# Fitting a minibinder to a Planctomycetia protein

The target is a carboxypeptidase regulatory-like domain-containing protein from Planctomycetia, or possibly one domain of it.

Target sequence: MKFPLLSMTLCLLAIGCGPTGPKLAEVSGVITIDGKPLHGAVVSFSPAEPGGSPSYGLTDVEGRYSLFFSRDRTGAMPGKHNVTIETEKLGREDQQALRDAGQPVPEYVAIPYRYRQMGTLTADVESGRNEVNLELTSAKK

Starting binder, 64 residues: QDPAERMIEIFIEYAAEHIRDKGNAFLVLIIIRRMVDRHIRDPETRERLLKRLATLYKAARSAQ

The binder's first helix lies against target Val42, Tyr56 and the loop from Phe68 to Arg71. Its second helix covers target Leu58, Leu98 and Pro106 and reaches the acidic Glu88 and Asp94. The turn between these helices sits beside target Gln103.

All structures and outcomes here are computed, not measured. Each round edits the best design so far, and edits carry forward only where stated.

## The helix faces

Q: Binder Lys22 makes a backbone hydrogen bond to target Gln103, while Arg34 forms salt bridges with target Glu88 and Asp94. Do K22R and R34K affect binding?

A: They don't appear to; predicted binding is about the same. Arg22 keeps the backbone bond. Lys34 keeps the Asp94 bridge and rests against target Glu88 and Leu90. Both edits preserve positive charge and most contacts, which probably explains the tie.

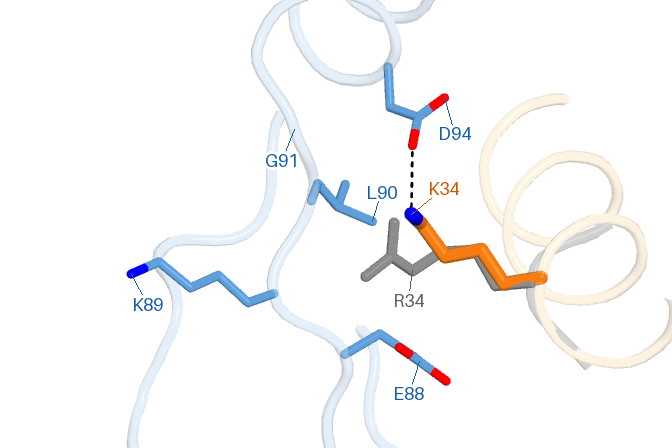
R34K near target Glu88, Leu90 and Asp94, with the old side chain gray, the new one orange and target residues blue. Only one of the repeated predictions is pictured each time, with dashes for its possible hydrogen bonds; the description keeps to bonds found in a majority of the models.

Q: Binder Ile10 nestles among target Tyr56, Phe68, Phe69 and Ser70. Phe11 lies on target Val42, Tyr56 and Gly57, and Ile31 on target Leu58. Any binding penalty from I10V, F11Y and I31F?

A: Yes, a predicted penalty. Val10 retains only Phe68. Tyr11 hydrogen-bonds to the Gly57 backbone, and Phe31 trades Leu58 for Val42. Lost packing at position 10 may outweigh the new bond, though any of the three could be responsible.

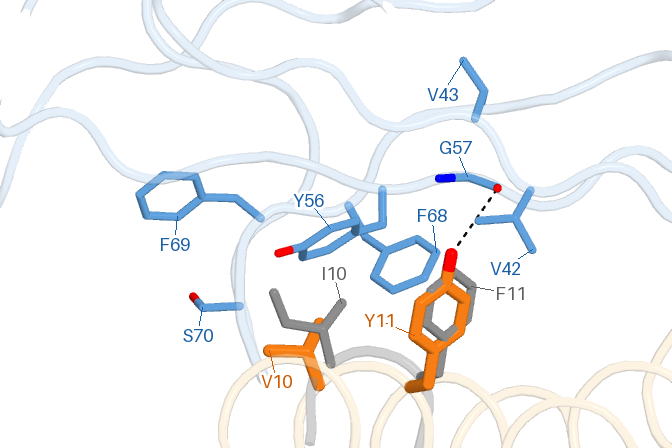
F11Y and I10V beside target Val42, Tyr56, Gly57 and Phe68.

## Around the turn

Q: Binder Ala25, at the start of the second helix, only grazes target Gln103. In the model, does A25S tighten or loosen the complex?

A: It tightens the modelled complex, and A25S carries forward. Ser25 hydrogen-bonds to Gln103 through both backbone and side chain. A small hydroxyl group seems well suited to meeting this amide.

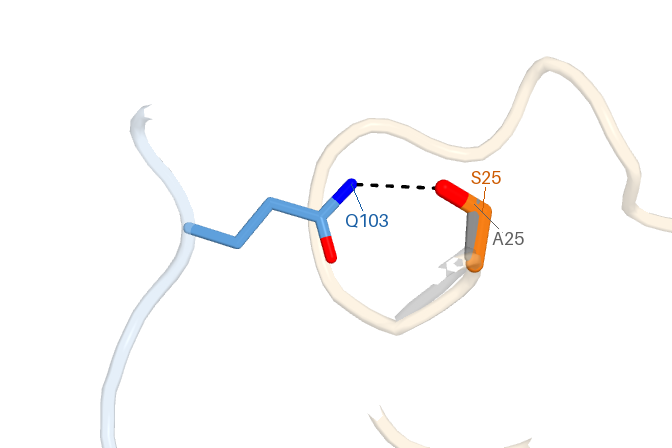
A25S beside target Gln103.

Q: Binder Ser25 now holds target Gln103 by those hydrogen bonds. Frankly, is S25Y bad news for binding?

A: Yes, predicted binding suffers. Tyr25 hardly meets Gln103, and binder Lys22 loses its bond to that residue too. Tyrosine also has a hydroxyl, but its ring probably holds the group too far out.

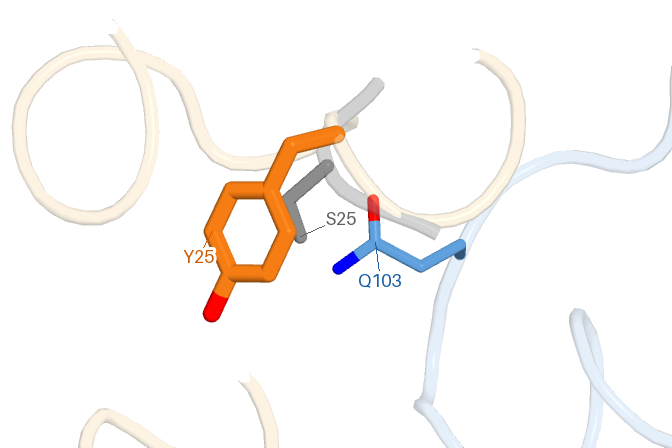
S25Y beside target Gln103.

Q: In the turn, binder Asn24 hydrogen-bonds to target His39 and leans on target Asp60. Which label fits N24S: beneficial, detrimental or neutral?

A: Detrimental, in the prediction. Ser24 gives up both contacts and merely brushes target Gln103. Serine is likely too short to span the gap that asparagine's amide crosses.

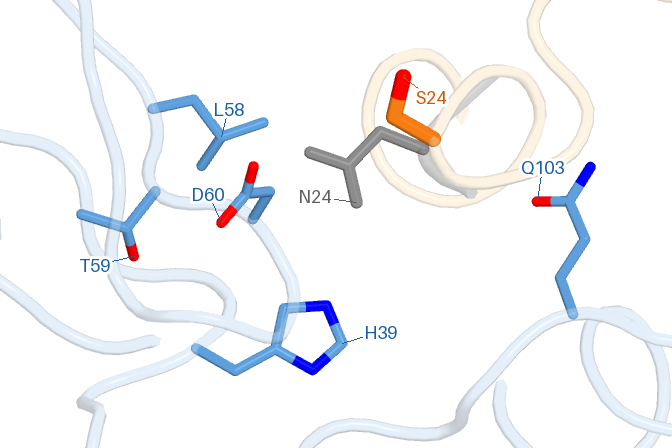
N24S with target His39, Asp60 and Gln103.

## The hydrophobic patches

Q: Binder Tyr14 rests on target Phe68. Lys22 and Phe26 make backbone bonds to target Gln103, and Phe26 also covers target Ala101 and Gln103. With Y14V, K22F and F26M, is binding tightened or loosened?

A: Loosened, by the look of the model. Val14 still reaches Phe68, but Phe22 finds no lasting partner and Met26 keeps only the backbone bond. The binder shifts, and its Arg34 loses the bridge to target Asp94. A weaker hold around Gln103 is plausible, although no edit is isolated.

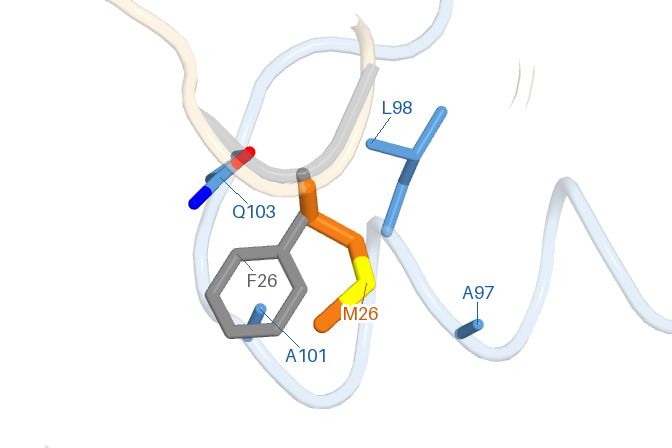
F26M with target Leu98, Ala101 and Gln103.

Q: Binder Tyr14 touches target Phe68, Ile31 touches target Leu58, and the binder's own His39 has no stable partner on the target. Do Y14I, I31V and H39K affect binding?

A: They seem to: predicted binding improves, and all three carry forward. Ile14 and Val31 keep the same partners, and Lys39 remains unengaged. Binder Leu27 gains target Leu58, while Lys22 loses its bond to target Gln103. Smaller hydrophobic residues may let the helices settle better, but the contacts do little to explain the gain.

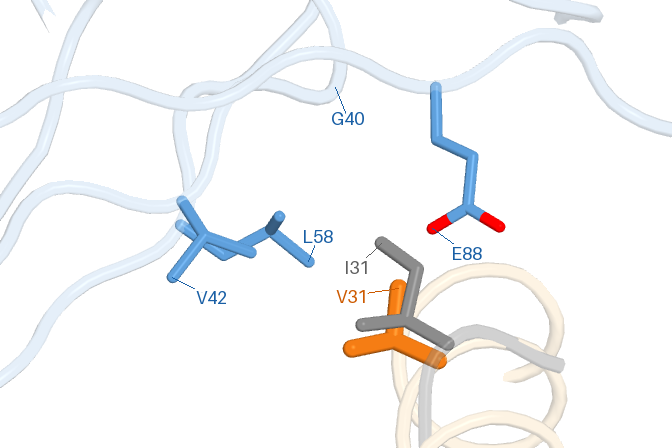
I31V near target Val42 and Leu58.

Q: Binder Glu17 lies against target Phe68, and Leu27 sits among target His39, Leu58, Leu98 and Pro106. Any binding penalty from E17D and L27Y?

A: Yes, the model shows a penalty. Asp17 scarcely reaches Phe68. Tyr27 leaves target His39, adds target Leu90 and hydrogen-bonds to the backbone of target Gly40, while binder Val31 loses Leu58. Either the shorter acid or the bulkier ring could be the cause.

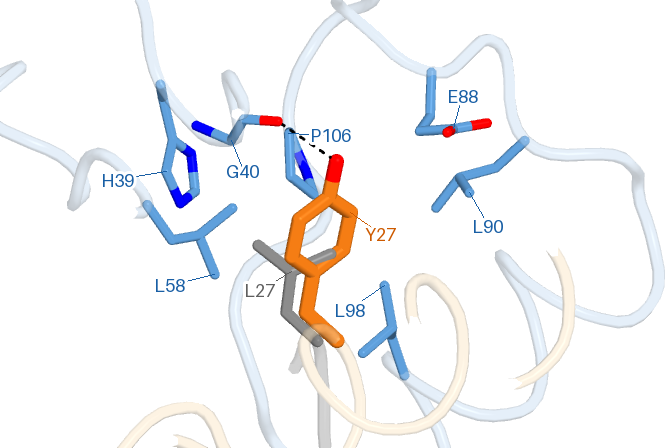
L27Y among target Gly40, Leu58, Leu90 and Leu98.

Q: Binder Leu27 again starts among target His39, Leu58, Leu98 and Pro106. Does L27Y alone tighten or loosen the modelled complex?

A: It loosens the modelled complex, even without E17D. Tyr27 makes the same Gly40 bond, and binder Val31 again loses Leu58. The ring probably disturbs neighbouring packing by more than a hydrogen bond can repay.

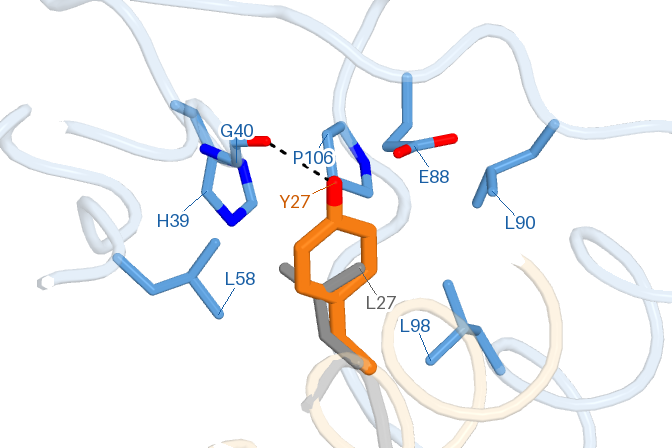
L27Y with target His39, Gly40, Leu58 and Pro106.

## The charged edges

Q: Binder Glu13 touches target Phe68 and Arg71, close to the negative Asp72. Binder Arg34 bridges to target Glu88 and Asp94. Honestly, are E13G and R34D bad news for binding?

A: No, good news: predicted binding rises, and both carry forward. Gly13 makes only glancing contact, Asp34 sits near two like charges, and binder Arg6 gains packing against target Pro54. Relieving repulsion near Asp72 may help. The contacts offer no reason to favor Asp34, which might simply be tolerated.

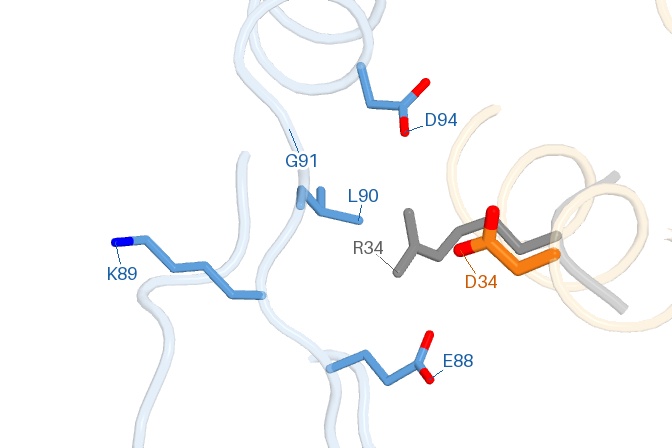
R34D facing target Glu88 and Asp94.

## The central contacts and their rim

Q: Binder Phe11 covers target Val42 and Tyr56, Ile14 meets target Phe68, and Phe26 lies on target Ala101 and Gln103. Are F11S, I14T and F26R beneficial, detrimental or neutral?

A: Strongly detrimental, by prediction. The binder can no longer be placed reliably, so there are no new contacts to read. Making three hydrophobic residues polar likely removes much of the oily surface whose burial holds the partners together.

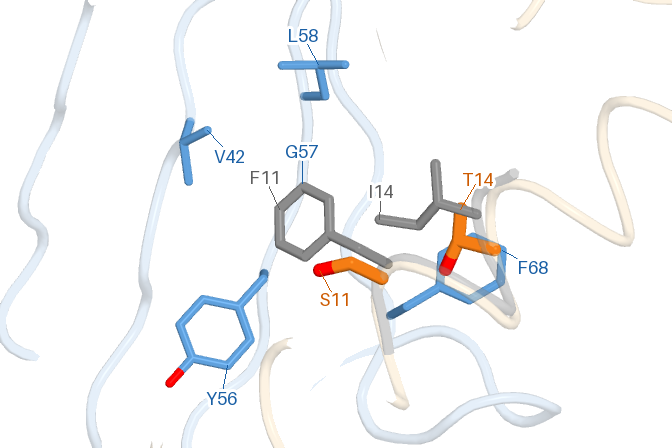
F11S and I14T laid onto the earlier design's pose, near target Val42, Tyr56 and Phe68.

Q: Binder Arg6 hydrogen-bonds to the backbone of target Pro54 and Phe69. Ile10 lies against target Tyr56 and Phe68 through Ser70, and Leu27 against target His39, Leu58, Leu98 and Pro106. With R6Y, I10M and L27M, is binding tightened or loosened?

A: Greatly loosened, in the model. Tyr6 meets Tyr56 and keeps only the Phe69 bond. Met10 loses Phe69, and Met27 loses target His39 and Leu58. Flexible methionines may fill these spaces less well than branched side chains, though the blame cannot be divided.

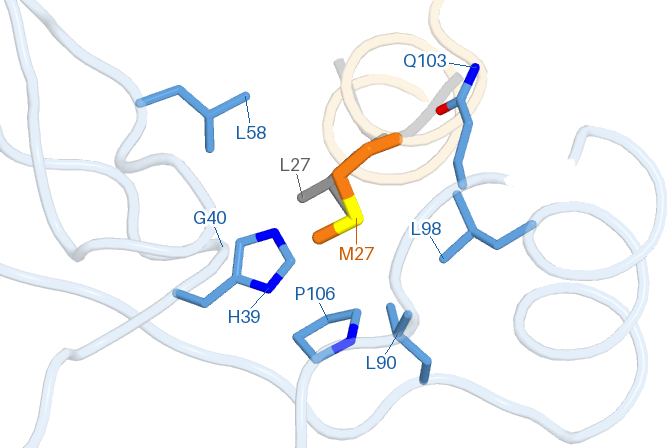
L27M among target His39, Leu58, Leu98 and Pro106.

Q: Binder Glu9 forms a salt bridge with target Arg71, Arg33 forms one with target Asp94, and Leu27 occupies the same patch as before. Do E9V, L27M and R33T affect binding?

A: They seem to: predicted binding weakens sharply. Val9 and Thr33 cannot make the bridges. Met27 exchanges target His39 and Leu58 for Gly40 and Leu90. Lost charge pairing on both helices may compound the altered packing.

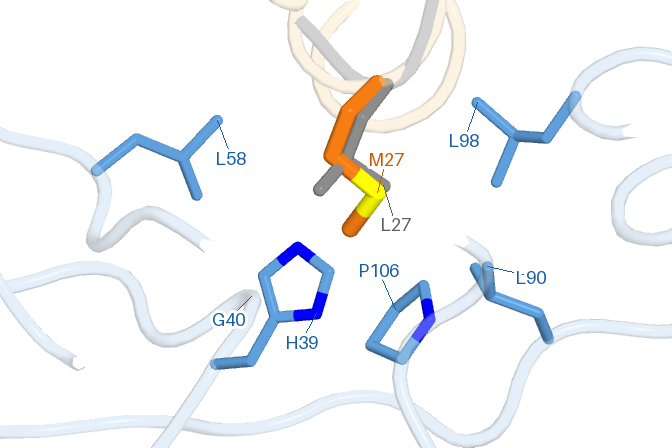
L27M with target Gly40, Leu58, Leu90 and Leu98.

Q: Binder Arg6 lies along target Ser53 and Pro54 and bonds to the backbone of target Pro54 and Phe69. Any binding penalty from R6Q?

A: None predicted, and no bonus either, so Arg6 stays. Gln6 makes no persistent contact. The arginine's bonds may be worth little because water can satisfy the same groups.

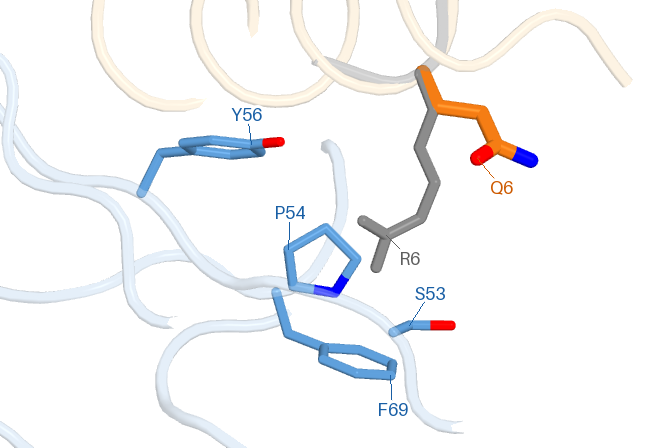
R6Q beside target Ser53, Pro54 and Phe69.

Q: Binder Glu9 pairs with target Arg71, and the terminal Gln64 bonds to the backbone of target Ala101. In the model, do E9K and Q64Y tighten or loosen the complex?

A: They loosen the modelled complex considerably. Tyr64 rests on Ala101 and bonds to target Gln103, but Lys9 has no partner, and binder Ile10 loses target Phe68 and Phe69. Reversing the charge beside Arg71 may unseat the first helix, although Q64Y could contribute.

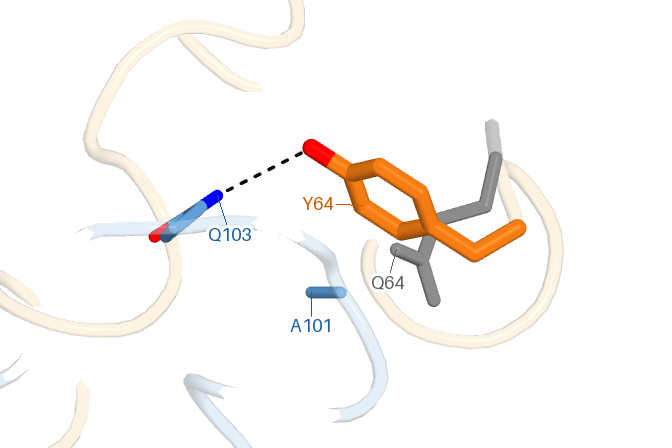
Q64Y near target Ala101 and Gln103, with the old binder laid onto the new pose.

Q: Binder Gly13 skims target Phe68 and Arg71, Phe26 holds target Ala101 and Gln103, and Ile30 meets target Asp94 and Leu98. Plainly put, are G13D, F26L and I30L bad news?

A: Yes, predicted binding suffers badly. Asp13 contacts Arg71, which loses its bridge to binder Glu9. Leu26 gains Leu98 but gives up Ala101 and the backbone bond to Gln103, while Leu30 keeps the same partners. The changes at 13 and 26 look the likelier causes, but neither is tested alone.

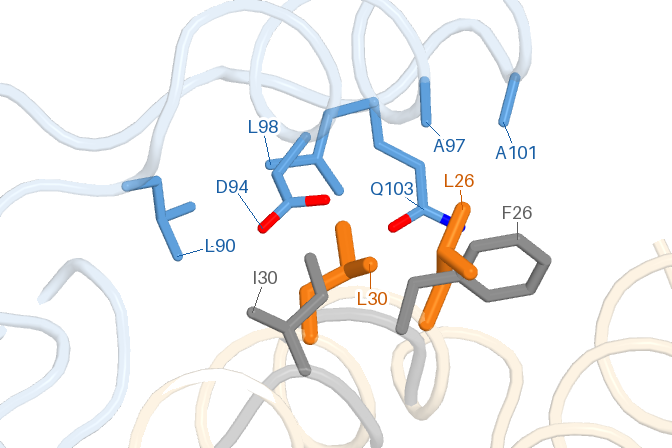
F26L and I30L with target Asp94, Leu98, Ala101 and Gln103.

## The whole interface

The overall best design comes from round 10 and carries E13G, Y14I, A25S, I31V, R34D and H39K. It is predicted to bind far better than the start, with a confidently modelled interface.

Final binder: QDPAERMIEIFIGIAAEHIRDKGNSFLVLIVIRDMVDRKIRDPETRERLLKRLATLYKAARSAQ

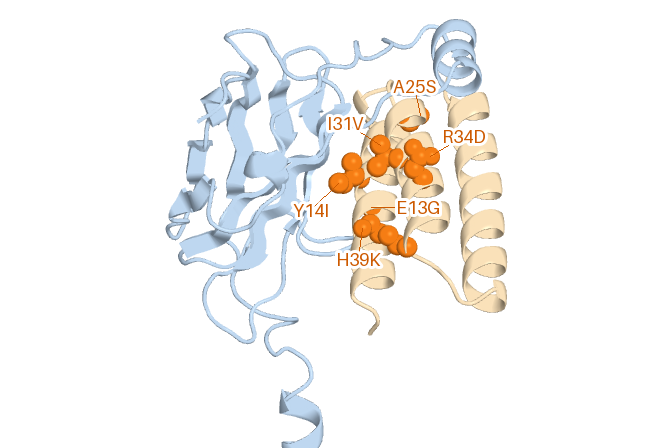
The final complex, with the target pale blue, the binder pale orange and side chains that differ from the start as orange spheres.

The predictions favor a closely fitted hydrophobic face. On the first helix, that means Ile10, Phe11 and Ile14 against the target surface formed by Val42, Tyr56 and Phe68. On the second, it means Phe26 over target Ala101 and Gln103, with Leu27, Val28, Ile30 and Val31 across target Leu58 and Leu98. Among these, only the preference for leucine over tyrosine at 27 is isolated.

At the binder's turn, single edits favor asparagine at 24 and a small hydrogen-bonding serine at 25, beside target Gln103. Grouped edits suggest keeping Glu9 opposite target Arg71, Arg33 opposite target Asp94, and glycine rather than an acid at 13. Binder positions 6 and 34 appear more forgiving than their arginine contacts imply.

The predictions argue against tyrosine at 25 or 27 and against making the central face polar. More tentatively, they discourage methionine at 10 or 27, a positive charge at 9, and removing the aromatic ring at 26.